Reading a minibinder interface on a TnsA endonuclease-like protein

The target is a TnsA endonuclease-like protein from Pseudomonas, and the chain used here may be just one domain of it.

Target sequence: MDLSLNTRSLHPGYTLGPARPVVCGRHGKLVTFFASQKNDAPVGCESLLEADYCLFLEYLPSVISYRAQPFTVYFRDPALRYTPDFIATLDDGREVLYEIKSNSSGRDPRWQQRRARLEELLGINGLSFEYVEEHQFRHPILLNNLRILHHFGFNGSPSSPPSIVRLLLQQPDQHATIGELIRLGARQEDVTFALFHQFLRCNLQCPLDLRSKVWAD

The site of interest brings together several parts of the target: a polar loop from S36 to D40, the region around P61 and I64, the loop residue D91, a proline-rich stretch from F154 to P162, and a segment from F193 to F199.

The binder is a 71-residue miniprotein with a helix followed by four strands.

Starting sequence: MEEIIEKILRIVLKNRKKRQWQYFRVGGLTIRVLSMIRKDKETGRRKLVVLFGITDEDGRRRLLSYEIPLD

A model of the two together, with the target as the first chain:
């Protein structure tokens, strides 16, 4: 199902309309941008929480692309409108709508009642939906490691991972530290690129540094 | 495998996007394709750089890369 901004009704239970604008200059509203390699364009976010979730959507190999505030869903019966935080296209062909909440907002009874109503309406209309709370993804060490990998690997070469894997397989126990790979001639941006996109493995539950061990599957 | 790779390379070359991320499911394989246009530092000419991440039904992974001149 294509959930783009083509607004003609494709399903009897709902229509799609234009997204809410993500605008700078609204009093009290934070707008930030996440640099996306998968979309080859910045993604505008209404909060730092959403920007952190973009980092996970960028990291996950199953996510092909994603958009923030893609459109508003207008349900006919009952009459209700809903703008998801994100839509993602997955590698199995599904398009999934996401709603991201802080832990405190997720505990709000008004939201819980609205969530139950939304899940029912989306399900009846065949729209895939994922509700995500802050605690499910905002792990400080993991998130910081992903920020580092994303930052330094953003412009890494897609041609580099096979040569880095070959280098690695020539090492004792087929493991090497990041520092050792660099001394052997790998560029830092290529190693971090390969780690971010999971062409190489490392322990992301510990803070990354040059001594971090790297392996391939 | 070679025939599948050649078909995908033709698709990527036709699209010629600065940066592109694609997925294909063919014959029990999951193929993750990442491509970008890069400028060759030595010649200044553009090339299409393509990485294939291929996973078979048993979970075995294979990485292949290609560089195709554009100039």
């Amino acid at each position: 199902m294509d959930l783009s901004l083509n607004t003609r009704s494709l399903h009897p239970g709902y229509t799609l309309g234009p997204a809410r604008p993500v605008v700078c200059g609204r009093h009290g509203k934070l707008v930030t941008f996440f640099a996306s390699q998968k979309n080859d364009a910045p993604v505008g976010c209404e909060s730092l929480l959403e920007a952190d979730y973009c980092l996970f959507l960028e990291y996950l190999p199953s996510v092909i692309s994603y958009r923030a505030q893609p459109f508003t869903v207008y349900f006919r019966d009952p009459a209700l409108r809903y703008t998801p935080d994100f839509i993602a296209t997955l590698d199995d062909g599904r398009e999934v709508l996401y709603e991201i909440k802080s832990n405190s907002s997720g505990r709000d009874p008004r939201w819980q009642q609205r969530r139950a109503r939304l899940e029912e309406l989306l399900g009846i209309n065949g729209l895939s939906f994922e509700y995500v709370e802050e605690h499910q993804f905002r792990h400080p060490i993991l998130l910081n490691n992903l920020r580092i990998l994303h930052h330094f690997g953003f412009n890494g070469s897609p041609s580099s991972p096979p040569s880095i894997v070959r280098l690695l397989l020539q090492q004792p126990d087929q493991h090497a530290t990041i520092g050792e790979l660099i001394r052997l001639g790998a560029r830092q941006e290529d190693v971090t690129f390969a780690l971010f996109h999971q062409f190489l493995r490392c322990n992301l539950q510990c803070p990354l540094d040059l001594r971090s061990k790297v392996w391939a599957d | 495998m070679e025939e599948i790779i050649e078909k995908i390379l033709r698709i990527v070359l036709k699209n010629r996007k600065k940066r592109q991320w694609q997925y294909f499911r063919v014959g029990g394989l999951t193929i993750r394709v990442l491509s970008m246009i890069r400028k060759d530092k030595e010649t200044g000419r553009r090339k299409l750089v393509v990485l294939f991440g291929i996973t078979d039904e048993d979970g075995r992974r294979r990485l292949l890369s290609y560089e195709i001149p554009l100039d």

All structures here are computed, and every verdict on binding comes from a prediction about the interface, not from an experiment. Each round makes one or more replacements in the best binder so far, called the reference. The first reference is the starting design, which the modelling cannot place on the target with confidence.

Round 1 sets L51V/R61D/L63I against the reference, and the predicted advantage goes to the reference. These replacements shorten a hydrophobic side chain on the binder's third strand, then reverse a charge and reshape a leucine on the fourth. Neither design has a reliable pose, so contacts cannot explain the decline.

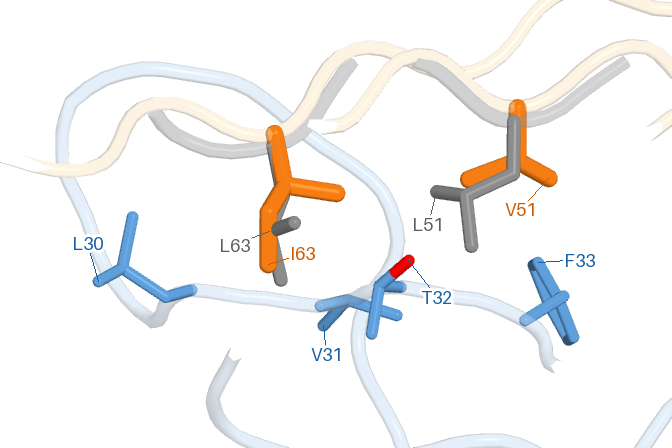
L51V and L63I in an overlay near target L30, V31, T32 and F33, with old side chains gray, new ones orange and target residues blue. These views use one predicted model apiece and draw its polar contacts as dashes; the description keeps to bonds found in a majority of the models.

Following E67N in round 2, the binder is expected to hold the target less tightly. The replacement removes a negative charge from the fourth strand. The placement is still uncertain, so we cannot say what that charge contributes.

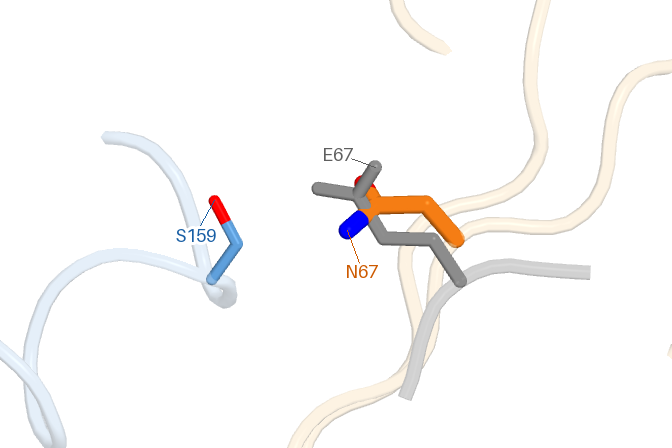
E67N beside target S159.

In round 3, the effect of Y23H/E67D is a predicted engagement comparable to the reference. The binder gets a smaller, more polar ring on its first strand and a shorter acid on its fourth. No dependable pose emerges, and the starting design stays in place.

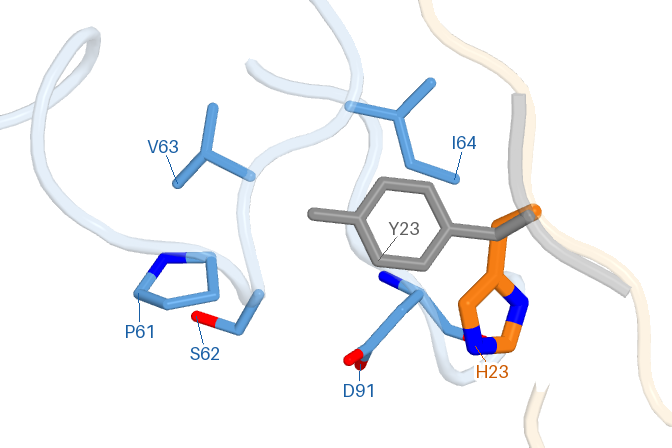
Y23H with target P61, S62, V63, I64 and D91.

Against the reference, the R19D/R25H/L63W variant of round 4 loses on predicted affinity. It gives up two arginines on the first strand and adds a bulky ring to the fourth. Once more there is no trustworthy interface from which to read a cause.

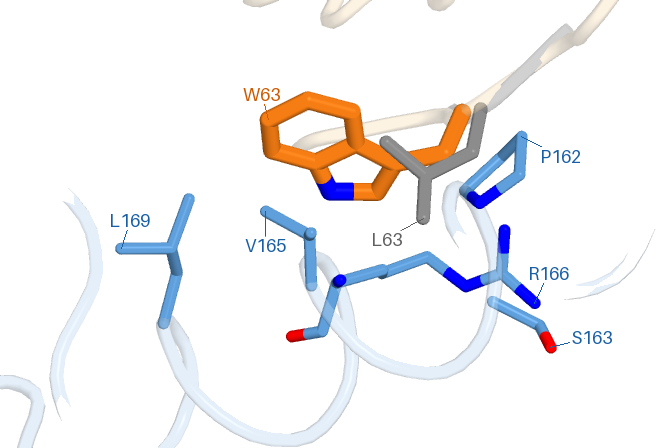
L63W in an overlay near target P162, S163, V165, R166 and L169.

Round 5 compares W21F with the reference, and the predicted advantage goes to the variant. The binder now has a well-defined pose, in which F21, on its first strand, rests against target Q37, K38 and H197. Phenylalanine keeps a flat, nonpolar face that can lie along the carbon portions of polar side chains, and it plausibly fits where the larger tryptophan does not. Because this replacement comes alone, it earns the credit. W21F is carried forward.

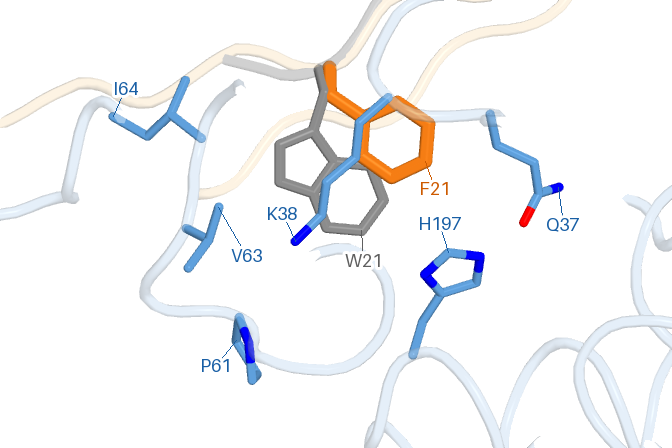
W21F among target Q37, K38, P61, V63, I64 and H197.

Following R19Y/Y23R/L34N in round 6, the binder is predicted to bind far less tightly. In the reference, binder R19 lies against target Q37, D40 and F154, and hydrogen bonds to N155 and the F154 backbone. Binder Y23 meets target I64 and D91, while L34, on the second strand, covers target H197 and F199. The variant has no reliable pose. Trading away arginine's hydrogen-bond donors and making two packing residues more polar could each be costly, but their shares cannot be separated.

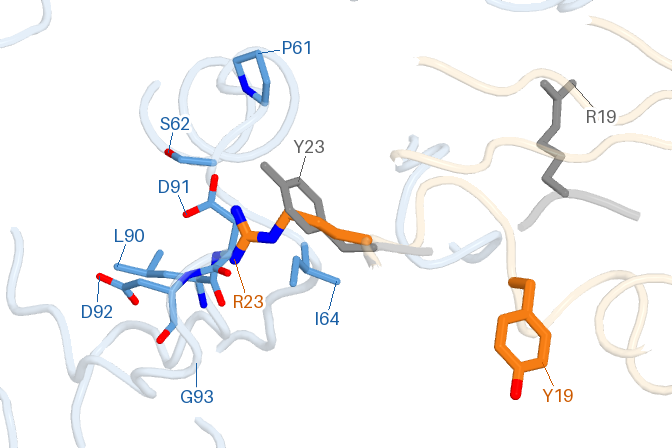
Y23R and R19Y in an overlay near target P61, S62, I64, L90, D91 and D92.

In round 7, the effect of L63V is reduced engagement in the prediction. Binder L63 reaches from the fourth strand to target P161, P162 and F199, a nonpolar patch made of rings. With valine, the pose becomes uncertain. Valine is also hydrophobic, so the trouble may be its shape, which branches right beside the backbone.

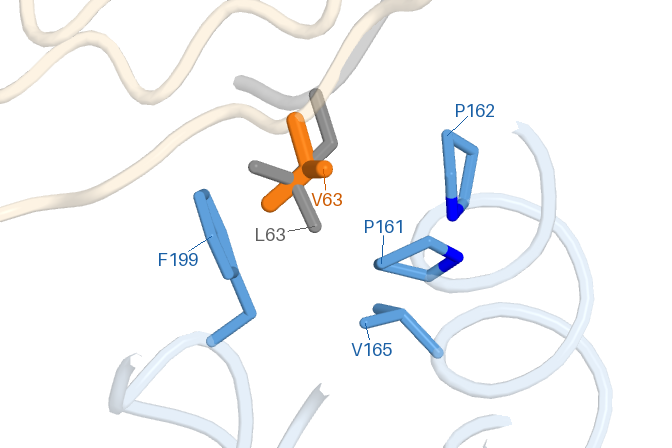
L63V facing target P161, P162, V165 and F199.

Against the reference, the G53K variant of round 8 loses heavily on predicted affinity. Binder G53, on the third strand, only grazes target F199, and with lysine the binder can no longer be placed reliably. A likely reading is that glycine leaves room for the target's ring, whereas a long, charged side chain crowds it. A position can matter even when it makes almost no contact.

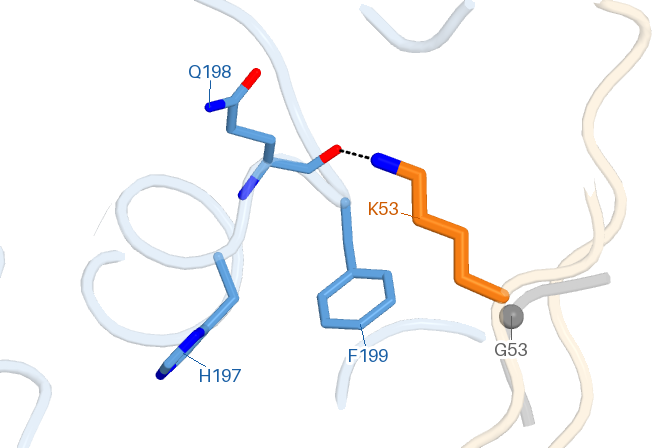
G53K beside target H197, Q198 and F199.

Round 9 weighs Y23V/L34Y against the reference, and the prediction favors the variant. Both positions keep their partners: binder V23 sits against target I64 and D91, and Y34 against target H197 and F199. Valine suits a strand and an aliphatic neighbor, and tyrosine offers a ring to two other rings, though neither replacement is tested alone.

The surroundings shift as well. Binder F21 leaves target Q37 and H197 and picks up I64. Binder R32 gives up its hydrogen bond to the target's H197 backbone, forming one to the P61 backbone and a salt bridge with D91. Both replacements join W21F in the reference.

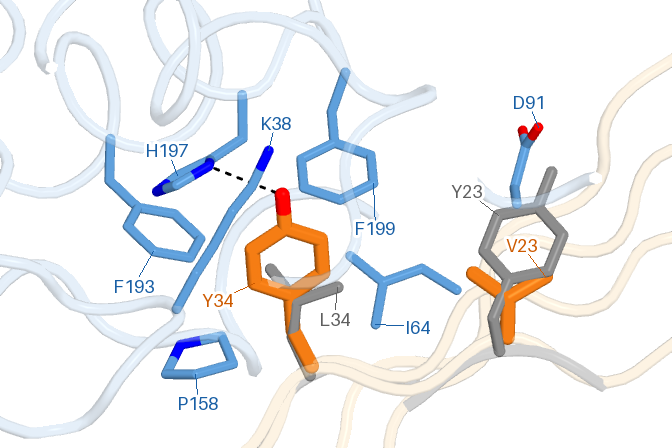
L34Y and Y23V with target K38, I64, D91, P158, F193, H197 and F199.

Following V12S/Q20R in round 10, the binder is expected to bind less tightly. Neither position, one in the helix and one on the first strand, touches the target consistently before or after. However, the neighboring binder residue R19 loses its hydrogen bond to the backbone of target F154. The cost seems indirect, perhaps a disturbance of the binder's own structure.

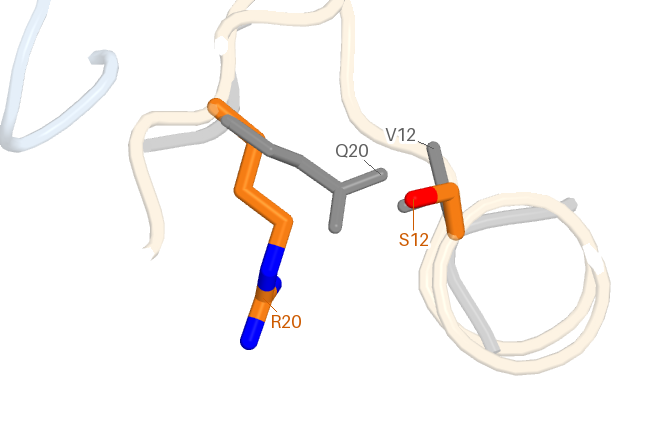
Q20R and V12S, with no target residue close enough to be drawn.

In round 11, the effect of F21L/R38K/L51A is a large drop in predicted engagement. In the reference, binder F21 lies on target K38 and I64, and binder L51 spans target P158, P161, P162 and F199. Binder R38 touches target S157 and hydrogen bonds to the N155 backbone, although it sits near the like charge of target R187. The variant has no dependable pose. Cutting L51 back to alanine probably leaves a gap over the prolines, but the lost ring and the lost arginine may contribute too.

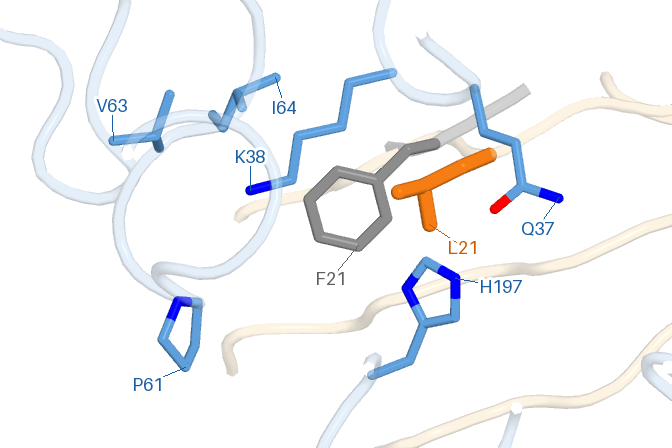
F21L among target Q37, K38, P61, V63, I64 and H197.

Against the current reference, G53K in round 12 loses by a wide margin on predicted affinity. Here binder G53 has no persistent contact with the target, yet lysine again leaves the pose undefined. The result fits a need for space at this position, or a need for glycine within the binder's own fold.

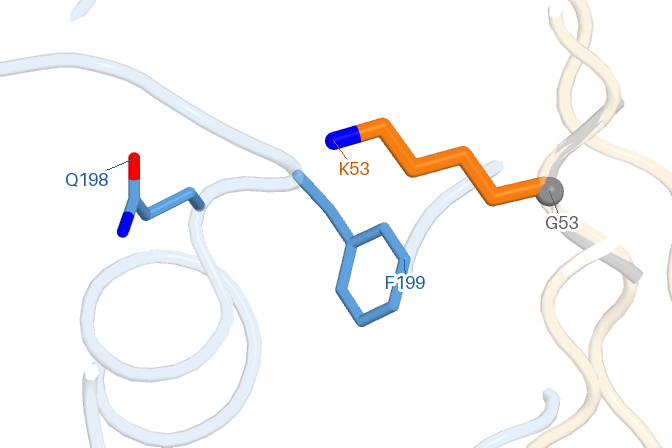
G53K beside target Q198 and F199.

Round 13 sets L63V against the current reference, and the reference has a large predicted advantage. Binder L63 still covers target P161, P162 and F199, and valine again leaves no reliable placement. The changes at binder positions 23 and 34 have not made this replacement tolerable.

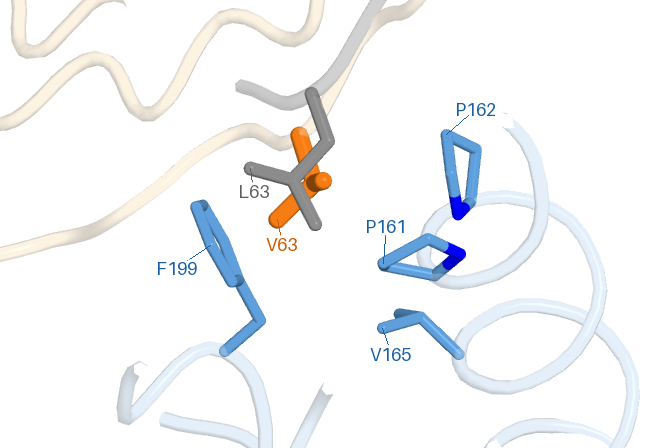
L63V with target P161, P162, V165 and F199.

Following K17Y/R19Y/F21V in round 14, the binder is predicted to bind much less tightly. Binder K17, in the loop before the first strand, merely brushes target D40. More is at stake in R19, with its hydrogen bonds to target F154 and N155, and F21, with its packing on target K38 and I64. The pose is lost. Both variants containing R19Y fare badly, which suggests a role for the arginine without isolating it.

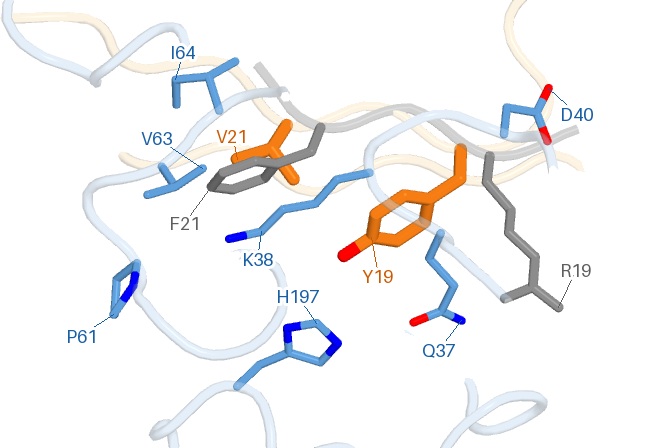
R19Y and F21V near target Q37, K38, D40, P61, I64 and H197.

In round 15, the effect of K18E/R25K/L63A is greatly improved engagement in the prediction. Binder position 18 hydrogen bonds to target D40 through its backbone, so that bond survives the charge reversal. Binder R25 had a salt bridge with target D91 and a hydrogen bond to its backbone, whereas K25 simply rests against it. Binder A63 keeps target P162 and F199 but no longer reaches P161.

These local changes do not explain the gain, and the more suggestive ones lie around the start of the first strand. Binder Q20 now forms a backbone-to-backbone hydrogen bond with target Q37, binder R19 hydrogen bonds to Q37 as well, and binder K17 settles against target D40. Meanwhile R19 leaves D40, and binder R32 leaves target P61. The binder may be seating itself better against the polar loop, though no single replacement can take the credit. Alanine's acceptance at position 63 also suggests that valine's problem is shape more than lost bulk. All three replacements are carried forward.

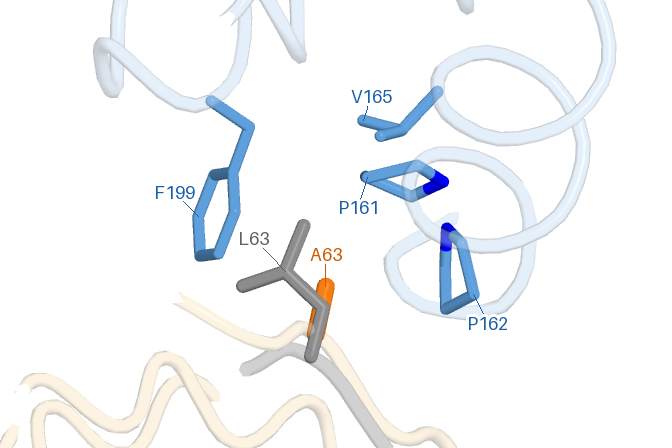
L63A facing target P161, P162, V165 and F199.

Against the new reference, the M1L/R45K/G53K variant of round 16 loses badly on predicted affinity. Binder M1 and R45 have no lasting contact with the target, and G53 just skims target F199. The variant cannot be placed with confidence. G53K is the natural suspect, since it has twice had this effect by itself.

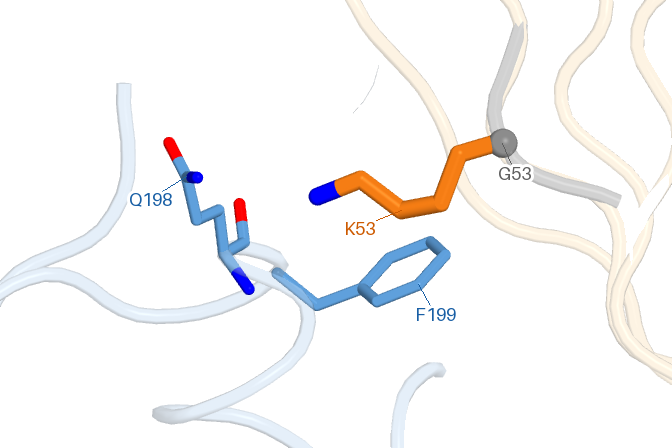
G53K in an overlay near target Q198 and F199.

Round 17 compares R19S/Q20R/K25R with the reference, and the prediction strongly favors the reference. Binder R19 had been hydrogen bonding to target Q37, N155 and the F154 backbone, with Q20 pairing its backbone to Q37 and K25 touching target D91. No reliable pose remains. Serine is probably too short to bridge these parts of the target as arginine does. Q20R also appeared in a setback in round 10, and the effect of restoring R25 is not separable.

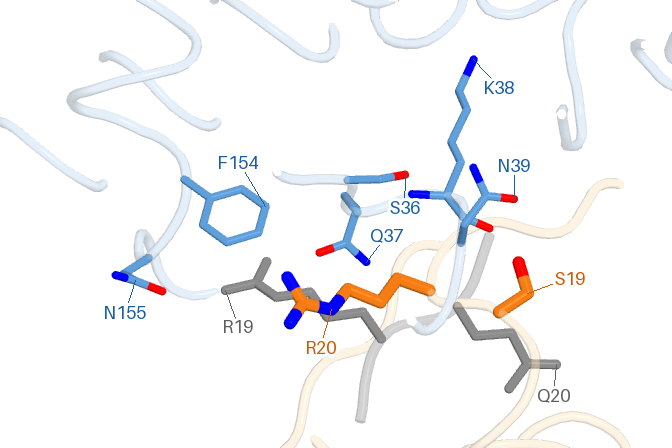
R19S and Q20R in an overlay near target S36, Q37, K38, N39, F154 and N155.

Following Q22E in round 18, the binder is expected to bind less tightly. Binder Q22 makes only a glancing contact with target I64, and E22 makes no regular contact. Binder M36 gains target F193, but the backbone hydrogen bonds from binder E18 to target D40 and from binder Q20 to target Q37 disappear. The added negative charge may shift the first strand away from the polar loop.

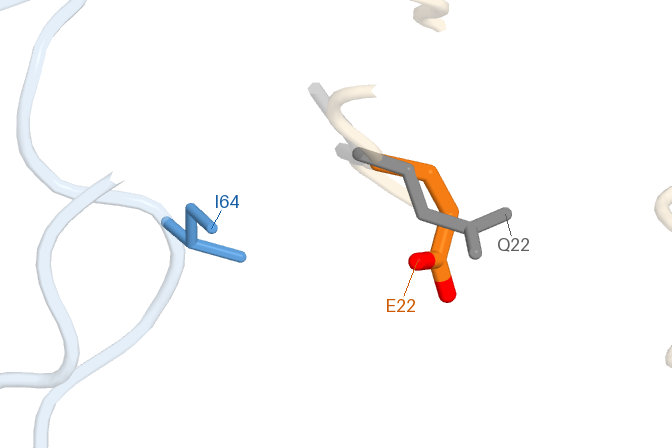
Q22E beside target I64.

The best design overall is therefore the one from round 15, carrying K18E/W21F/Y23V/R25K/L34Y/L63A. It has a confidently modelled interface and is predicted to bind far better than the starting design.

Final sequence: MEEIIEKILRIVLKNRKERQFQVFKVGGLTIRVYSMIRKDKETGRRKLVVLFGITDEDGRRRALSYEIPLD

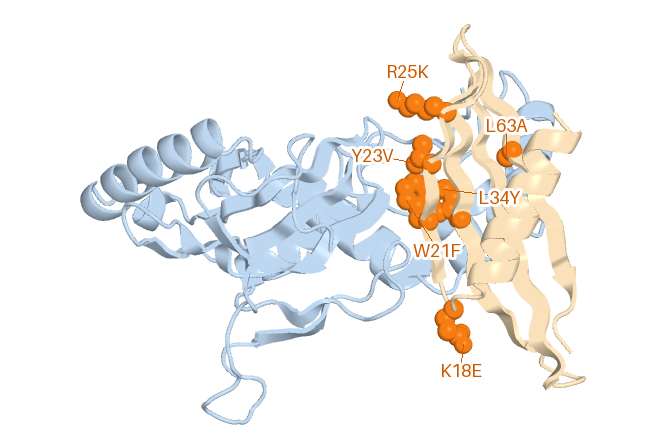
The whole final complex, with the target pale blue, the binder pale orange and the side chains that differ from the start as orange spheres.

What does this target want from a binder? At its polar loop, the predictions favor backbone hydrogen bonds from binder positions 18 and 20 to target D40 and Q37, and an arginine at 19 that reaches target Q37, F154 and N155. They favor phenylalanine over tryptophan at binder position 21, against target K38 and I64. Valine at binder position 23, on target I64 and D91, and tyrosine at 34, on target H197 and F199, are favored as a pair.

Over the target's prolines and its F193 and F199, the favored arrangement is a leucine at binder position 51, glycine at 53 and alanine at 63, the last supported only together with E18 and K25. At the edge of this patch, binder R61 hydrogen bonds to the target's Q198 backbone and forms a salt bridge with D217, while binder S65 hydrogen bonds to the target's P158 backbone.

The clearest things to avoid, according to the predictions, are lysine at binder position 53, valine at 63 and glutamate at 22, each unfavorable on its own. Replacing binder R19, putting arginine at 20, or reducing F21 or L51 to a smaller aliphatic residue also accompanies weaker predicted binding, though always alongside other replacements.